Student: Which surface of this bacterial SRPBCC family protein does the 83-residue minibinder cover?
Target sequence: MASIQKELIIEVDAGRVWSVLRDVAHVDRLFAGVLTGARLDGDVRTVTFANGLVVRERIIGIDDARQRVVYSVLDQPFQHHSASMHVLPEEGERCRFIWISDFLPNSLVEMVSPLVEDGARVMKQNLESGRTPPP
Starting binder sequence: DDEVRAAYREFIGEPMSDEDLQAYLWFRNAMQTFAEKYADDLDLLERKLERALADLSPDIKRFLRRVRREFLEPLRRRARRRR

Predicted complex (target, then binder):
Amino acid sequence: MASIQKELIIEVDAGRVWSVLRDVAHVDRLFAGVLTGARLDGDVRTVTFANGLVVRERIIGIDDARQRVVYSVLDQPFQHHSASMHVLPEEGERCRFIWISDFLPNSLVEMVSPLVEDGARVMKQNLESGRTPPP
Amino acid sequence: DDEVRAAYREFIGEPMSDEDLQAYLWFRNAMQTFAEKYADDLDLLERKLERALADLSPDIKRFLRRVRREFLEPLRRRARRRR
Repeated sequence: MASIQKELIIEVDAGRVWSVLRDVAHVDRLFAGVLTGARLDGDVRTVTFANGLVVRERIIGIDDARQRVVYSVLDQPFQHHSASMHVLPEEGERCRFIWISDFLPNSLVEMVSPLVEDGARVMKQNLESGRTPPP
Repeated sequence: DDEVRAAYREFIGEPMSDEDLQAYLWFRNAMQTFAEKYADDLDLLERKLERALADLSPDIKRFLRRVRREFLEPLRRRARRRR
């Protein structure tokens, strides 16, 4: 099983980051520049990437006590997919953001890794700039 | 999507499944993202893209190799001109 763990420090306090992250229906605001849209219908979120990729994700859980959200990509090419985004407090109005993705088949790591890297960078920039679309 | 499905049908000879369309869209996104990261090592970029195809069925794999070739050719041509 392929596993990607991306960890970074965000120069925004954990509570504020979590307030944006837990609003799963508007994940496109968090990832503005990479995502162009998001819609939640029941527990299934549909996100649209700037390049036209459309991805359906089941929201597995939103855990406010842990500040952790879990979701699963539903469609091919994945045989299995589970991912989480987790926010932990750090000193000095900062937080640690941990994004873990576990999936099959293993070869998909080459497709998924660039999305996680680019997404993490854009998300950090958006949060630290105070920009959360729509303006 | 309609243009991609038409290109697939022309090249492969069969209609493109929804599953294969999703594989194409994921692969296209990876190509675009990796091109910026590995602009200075196109051989590495090509190897990473080939590994991404490993578990796909033969027809979609053949199609995506063509897509990759058409994507890399202009990049390799530009790299040669800068020498």

Tutor: It covers a helical stretch bearing the target's Glu110, Met111, Pro114 and Leu115, strand residues Leu53 and Val55, and loops holding Asn51, Gln76, Pro77 and Phe78. The binder meets them mainly with its second and third helices. All structures and binding effects here are computed, not measured.

Student: Each trial modifies the template, the best design so far. Do A23T, T33K, K37R and A52G together disrupt association with the target?

Tutor: No, they are predicted to promote it, giving a new template. On helix 2, Lys33 keeps threonine's contact with the target's Pro114 and adds a salt bridge to Asp118. Thr23 and Arg37 only graze the target, while Gly52 on helix 3 loosens alanine's packing against target Glu110 and Met111. No single mutation can take the credit.

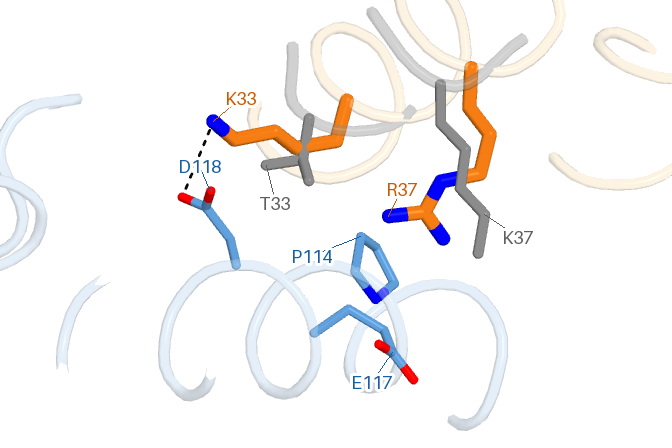
T33K and K37R near target Pro114, Glu117 and Asp118, with old side chains gray, new ones orange and target residues blue. These views use one predicted model apiece and draw its polar contacts as dashes; the text goes by what most predictions agree on, which may be fewer bonds.

Student: Does Q22V help or hurt?

Tutor: It hurts the predicted binding. Gln22 on helix 2 hydrogen-bonds to the backbone of target Val54. Valine's side chain cannot do that and only brushes the target's Leu53 and Gln76, which probably explains the loss.

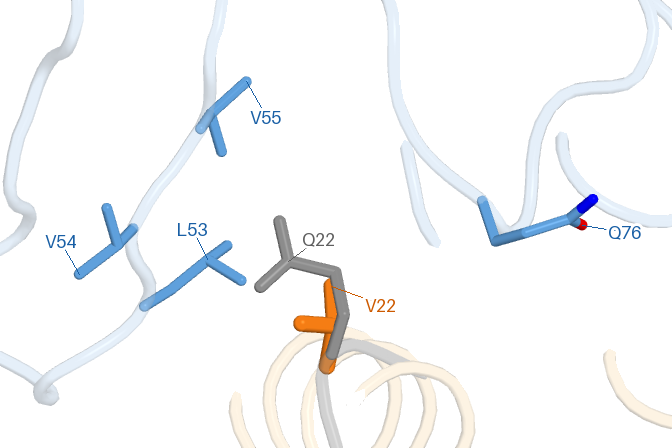
Q22V beside target Leu53, Val54 and Gln76.

Student: Is the A30E, K48F variant predicted to bind more strongly?

Tutor: No, it appears far weaker, with no reliable pose. Binder Ala30 rested against target Met111, and Lys48 paired with target Glu110. Putting a charge against a greasy surface and removing a salt bridge could each be costly.

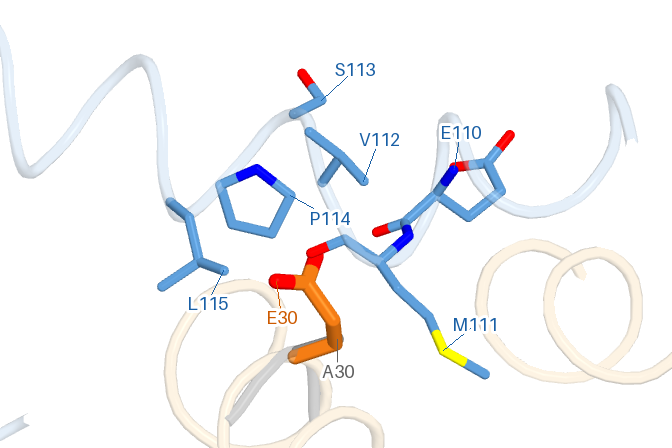
A30E laid onto the earlier design's pose, near target Met111, Pro114 and Leu115.

Student: Do E19Q and W26T disrupt association?

Tutor: Yes, severely in the prediction, which leaves the binder's placement uncertain. Glu19 lay against target Gln76, while Trp26 spanned the target's Leu53, Val55, Pro77, Phe78 and Leu115. Threonine is probably too small for that hydrophobic patch, though its effect isn't isolated.

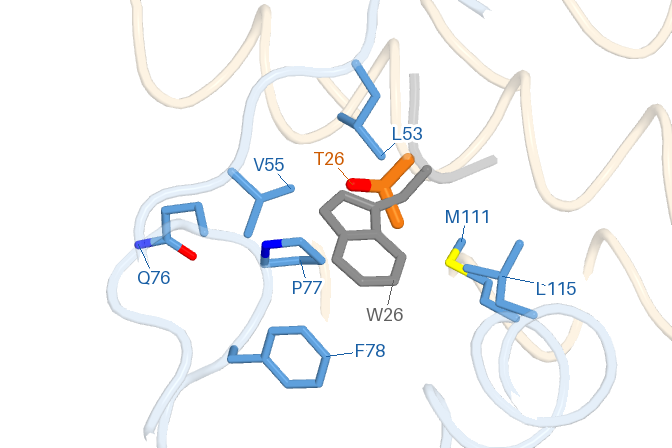
W26T facing target Leu53, Pro77, Phe78 and Leu115.

Student: Do R28I and Q32M help or hurt?

Tutor: Neither, as modelled, so the template stays. Ile28 loses arginine's hydrogen bond to the backbone of target Asn51, and Met32 loses glutamine's faint contact with that residue. The binder's Leu25 backbone now bonds to Asn51, perhaps compensating.

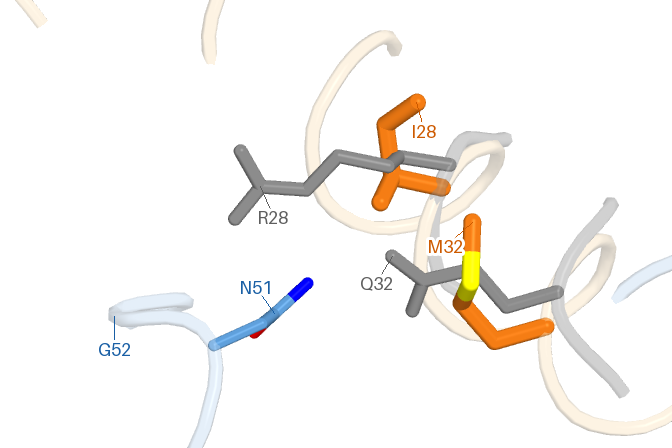
R28I and Q32M near target Asn51 and Gly52.

Student: Is the R37L variant expected to bind more strongly?

Tutor: No, it appears comparable and isn't kept. Arg37 only skimmed target Glu117, whereas leucine settles against target Pro114. Elsewhere, binder Leu25 gains its backbone bond to target Asn51, but binder Glu36 approaches the similarly charged target Asp118. These shifts may cancel.

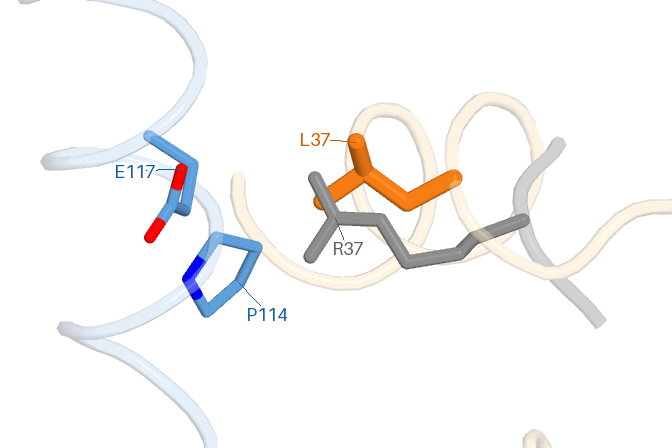
R37L beside target Pro114 and Glu117.

Student: Do E19T and K33D disrupt association?

Tutor: No, predicted association is essentially unaffected, and the template stands. Thr19 retains the contact with target Gln76. Asp33 trades lysine's salt bridge for a like charge near target Asp118, but binder Arg37 takes over the pairing, which may cushion the change.

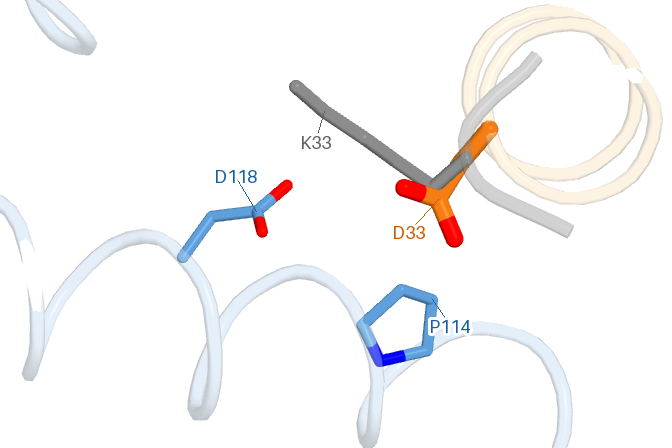
K33D near target Pro114 and Asp118.

Student: Do K48N and D55K help or hurt?

Tutor: They hurt badly in the model, and no trustworthy pose emerges. Asn48 lacks the charge that paired lysine with target Glu110. Asp55, in a binder loop, sat against target Pro105 and hydrogen-bonded to Ser107, a role lysine may fill poorly. Either loss could matter.

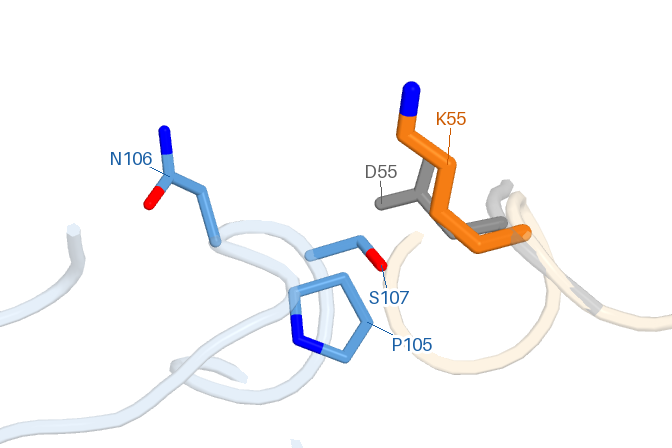
D55K near target Pro105, Asn106 and Ser107.

Student: Is the N29Q, K33E variant predicted to bind more strongly?

Tutor: No, it appears weaker. Gln29 still touches target Leu115 but loses asparagine's hydrogen bond to target Asn51. Binder Arg28 also lets go of Asn51, although Leu25 gains a bond there. Glu33 puts negative charge beside target Asp118, but aspartate was tolerated, so repulsion alone is a doubtful explanation.

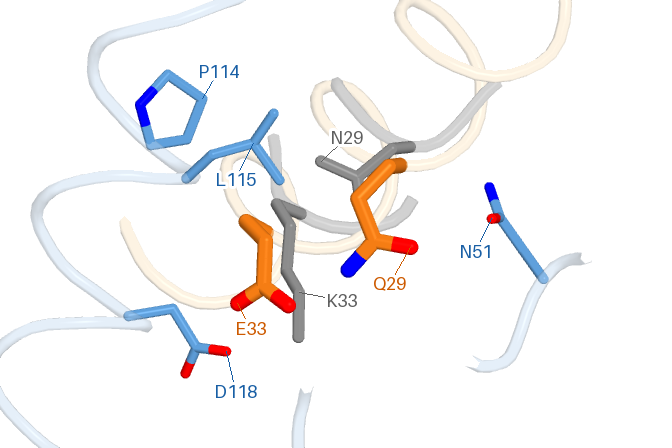
N29Q and K33E among target Asn51, Leu115 and Asp118.

Student: Does E19L disrupt association?

Tutor: Yes, it is predicted to, and the pose becomes uncertain. Glutamate and threonine both worked against target Gln76, so this spot on helix 2 may prefer a polar side chain without needing a charge.

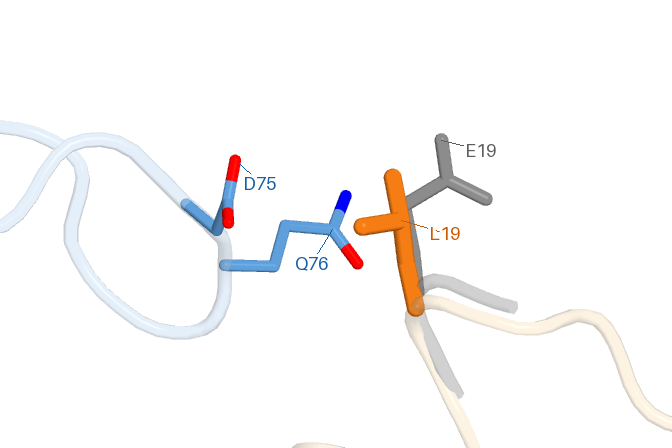
E19L beside target Asp75 and Gln76.

Student: Do L25M, W26L, R37H and D55W help or hurt?

Tutor: They hurt greatly in the prediction, with no dependable pose. The changes affect Leu25's contact with target Leu53, Trp26's broad hydrophobic footprint, Arg37's light touch on target Glu117 and Asp55's bond to target Ser107. Their effects can't be separated.

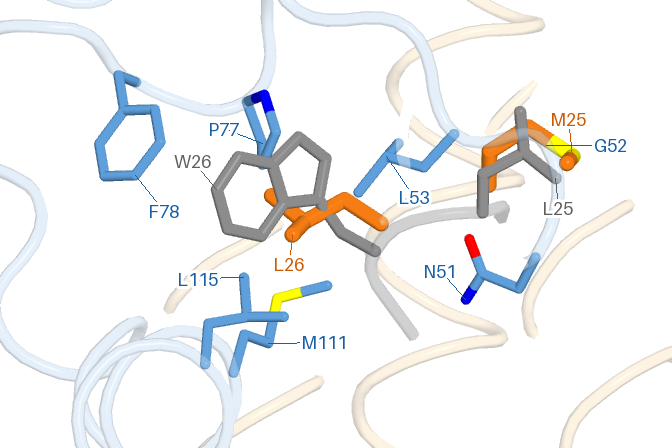
L25M and W26L near target Leu53, Phe78 and Leu115.

Student: Is the D55S variant expected to bind more strongly?

Tutor: No, it appears weaker, and its placement is unreliable. This isolates the binder's Asp55. Serine can hydrogen-bond too, but it is shorter and uncharged, so the carboxylate may be what suits target Ser107.

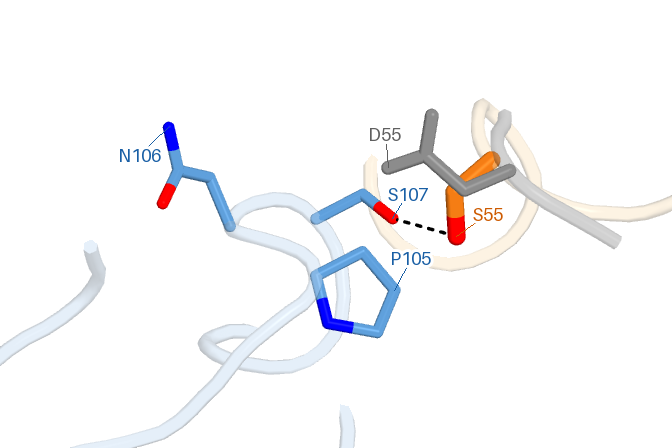
D55S beside target Pro105 and Ser107.

Student: Do F34M and G52A disrupt association?

Tutor: No, predicted association improves greatly, and this becomes the template. Met34 keeps phenylalanine's contact with target Pro114 while leaving Glu110. The restored Ala52 packs against target Met111, which glycine hardly reached, and binder Leu25 gains its backbone bond to target Asn51. Alanine may also steady helix 3, but the credit belongs to the pair.

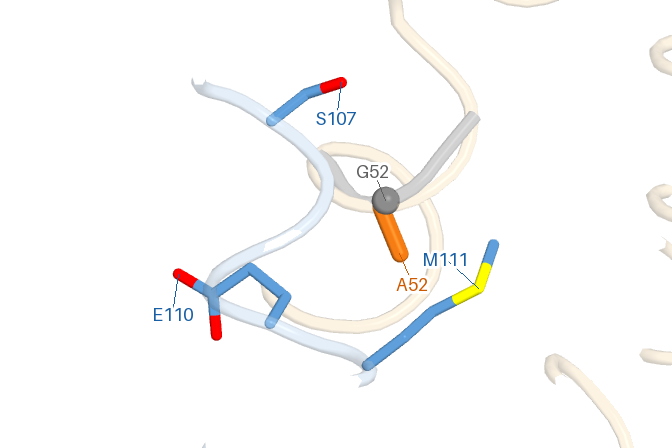
G52A facing target Ser107, Glu110 and Met111.

Student: Do Q22W and L56A help or hurt?

Tutor: They hurt, according to the model. Trp22 lies against the target's Asp75 and Gln76 but gives up the bond to Val54, as valine did. Ala56, in the loop, loses leucine's slight contact with target Met111. Binder Leu25 also slips off target Asn51 and Leu53, so the larger side chain seems a poor trade.

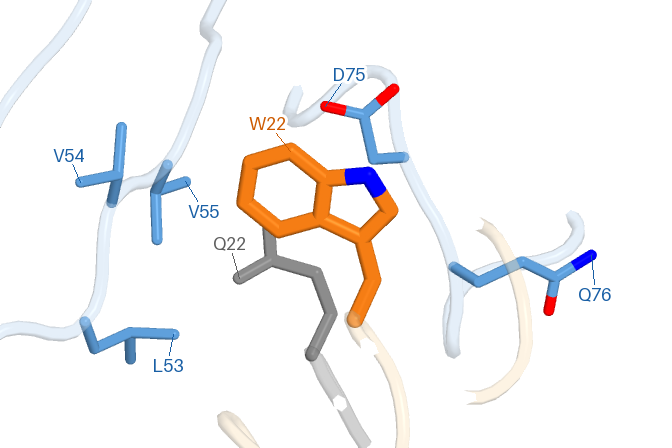
Q22W near target Val54, Asp75 and Gln76.

Student: Is the F27D, A30V variant predicted to bind more strongly?

Tutor: No, it appears much weaker. Val30 keeps alanine's contact with target Met111 and adds Leu115, but Asp27 abandons phenylalanine's packing on Met111, and binder Ala52 loses it too. Stripping hydrophobic cover from that methionine is a plausible cause, though valine might also crowd the interface.

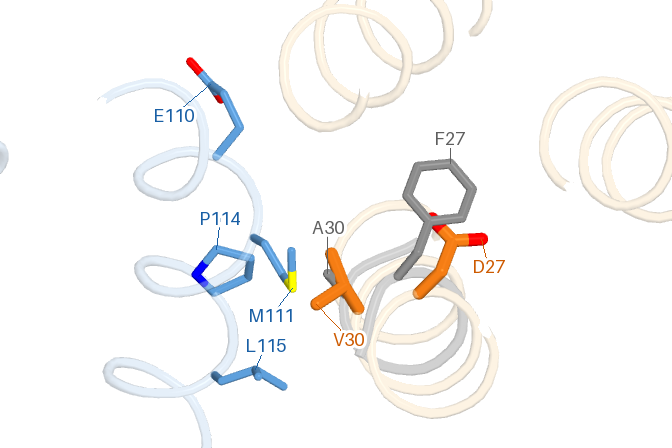
F27D and A30V around target Met111 and Leu115.

Student: Does N29T disrupt association?

Tutor: No, it is predicted to promote association and enters the template. Like asparagine, Thr29 hydrogen-bonds to target Asn51 and touches Leu115, preserving the bond glutamine lost. Binder Leu25's backbone bond disappears, so the contacts don't explain the gain.

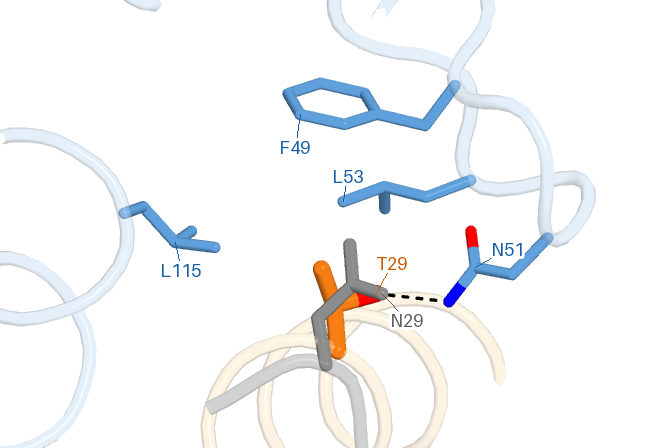
N29T among target Phe49, Asn51, Leu53 and Leu115.

Student: Does W26F help or hurt?

Tutor: It helps in the prediction and is carried forward. Phe26 releases the target's Leu53 and Val55, keeps Pro77, Phe78 and Leu115, and picks up Met111. Binder Gln22 now also lies against target Asp75 and Gln76, and Ala30 reaches target Leu115 as Thr29 leaves it. The smaller ring may let helix 2 seat better while still filling the patch.

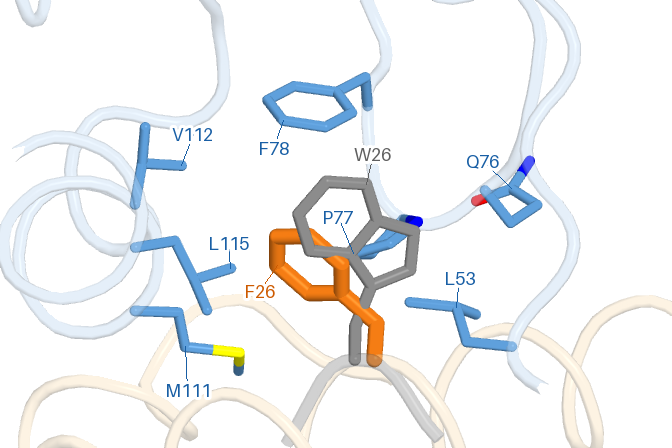
W26F against target Pro77, Phe78, Met111 and Leu115.

Student: Is the Q22R, M34N, K48R, A52L variant expected to bind more strongly?

Tutor: No, it appears far weaker, without a credible pose. Arg22 replaces the partner of target Val54, and Asn34 makes a contact with target Pro114 polar. Arg48 keeps the charge that paired with target Glu110, while Leu52 adds bulk where alanine met target Met111. The culprit can't be singled out.

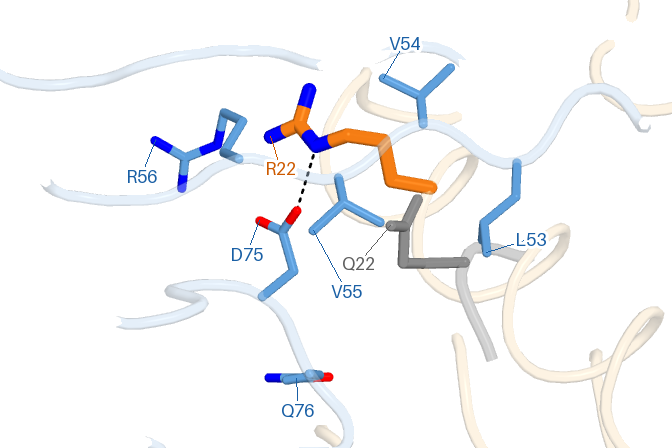
Q22R near target Val54, Asp75 and Gln76.

Student: Do T29H and K33V disrupt association?

Tutor: No, they are predicted to promote it, and both are kept. His29 preserves threonine's bond to target Asn51 and contact with Leu53, and adds packing on Phe49, Asn51 and Leu115. Val33 touches target Leu115 and Asp118 without lysine's salt bridge. Binder Gln32 gains a bond to target Asn51, and Met34 reaches target Met111. Broader packing may outweigh the lost charge pair.

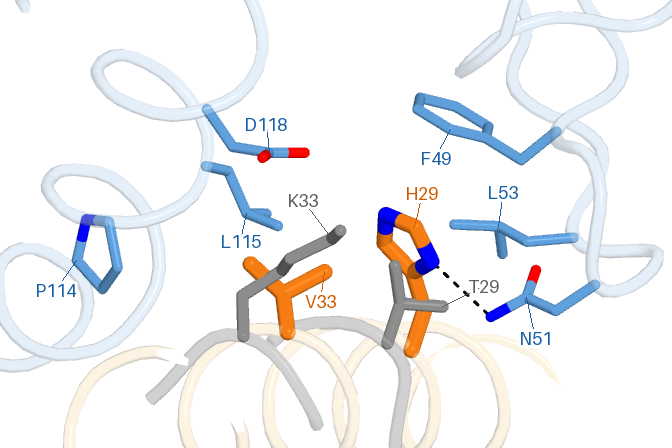
T29H and K33V among target Phe49, Asn51, Leu115 and Asp118.

Student: Which design is best overall?

Tutor: That last variant, with a confidently modelled interface and predicted binding far better than at the start. It carries A23T, W26F, N29H, T33V, F34M and K37R.
Final sequence: DDEVRAAYREFIGEPMSDEDLQTYLFFRHAMQVMAERYADDLDLLERKLERALADLSPDIKRFLRRVRREFLEPLRRRARRRR

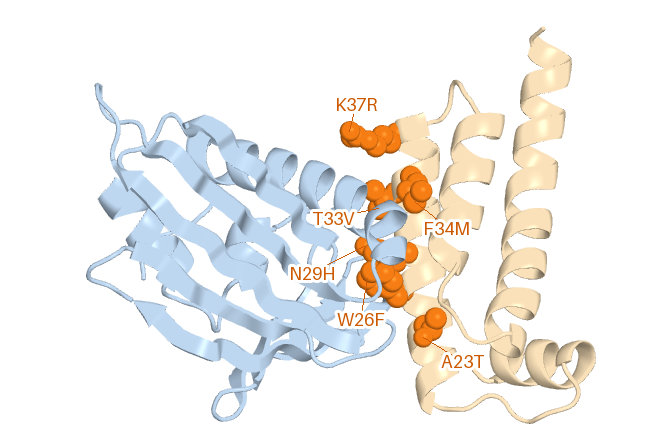
The whole final complex, with the target pale blue, the binder pale orange and side chains that differ from the start as orange spheres.

Student: So what does this target want from a binder?

Tutor: The predictions favor a hydrophobic center over the target's Pro77, Phe78, Met111, Pro114 and Leu115. The binder supplies it with an aromatic ring at 26, phenylalanine ahead of tryptophan, along with Phe27, Met34 and small alanines at 30 and 52.

Around that center, they favor polar anchors: binder Gln22 for the backbone of target Val54, histidine or threonine at 29 for target Asn51, Asp55 for target Ser107, and Lys48 and Arg51 for target Glu110. Binder position 19 seems to prefer a polar residue, while 28, 32, 33 and 37 are more forgiving.

They argue against valine at 22, leucine at 19 and serine at 55, each unfavorable alone. With less certainty, because the mutations came in groups, avoid acidic residues facing target Met111, a nonaromatic residue at 26, extra bulk at 30 or 52, and losing the positive charge at 48.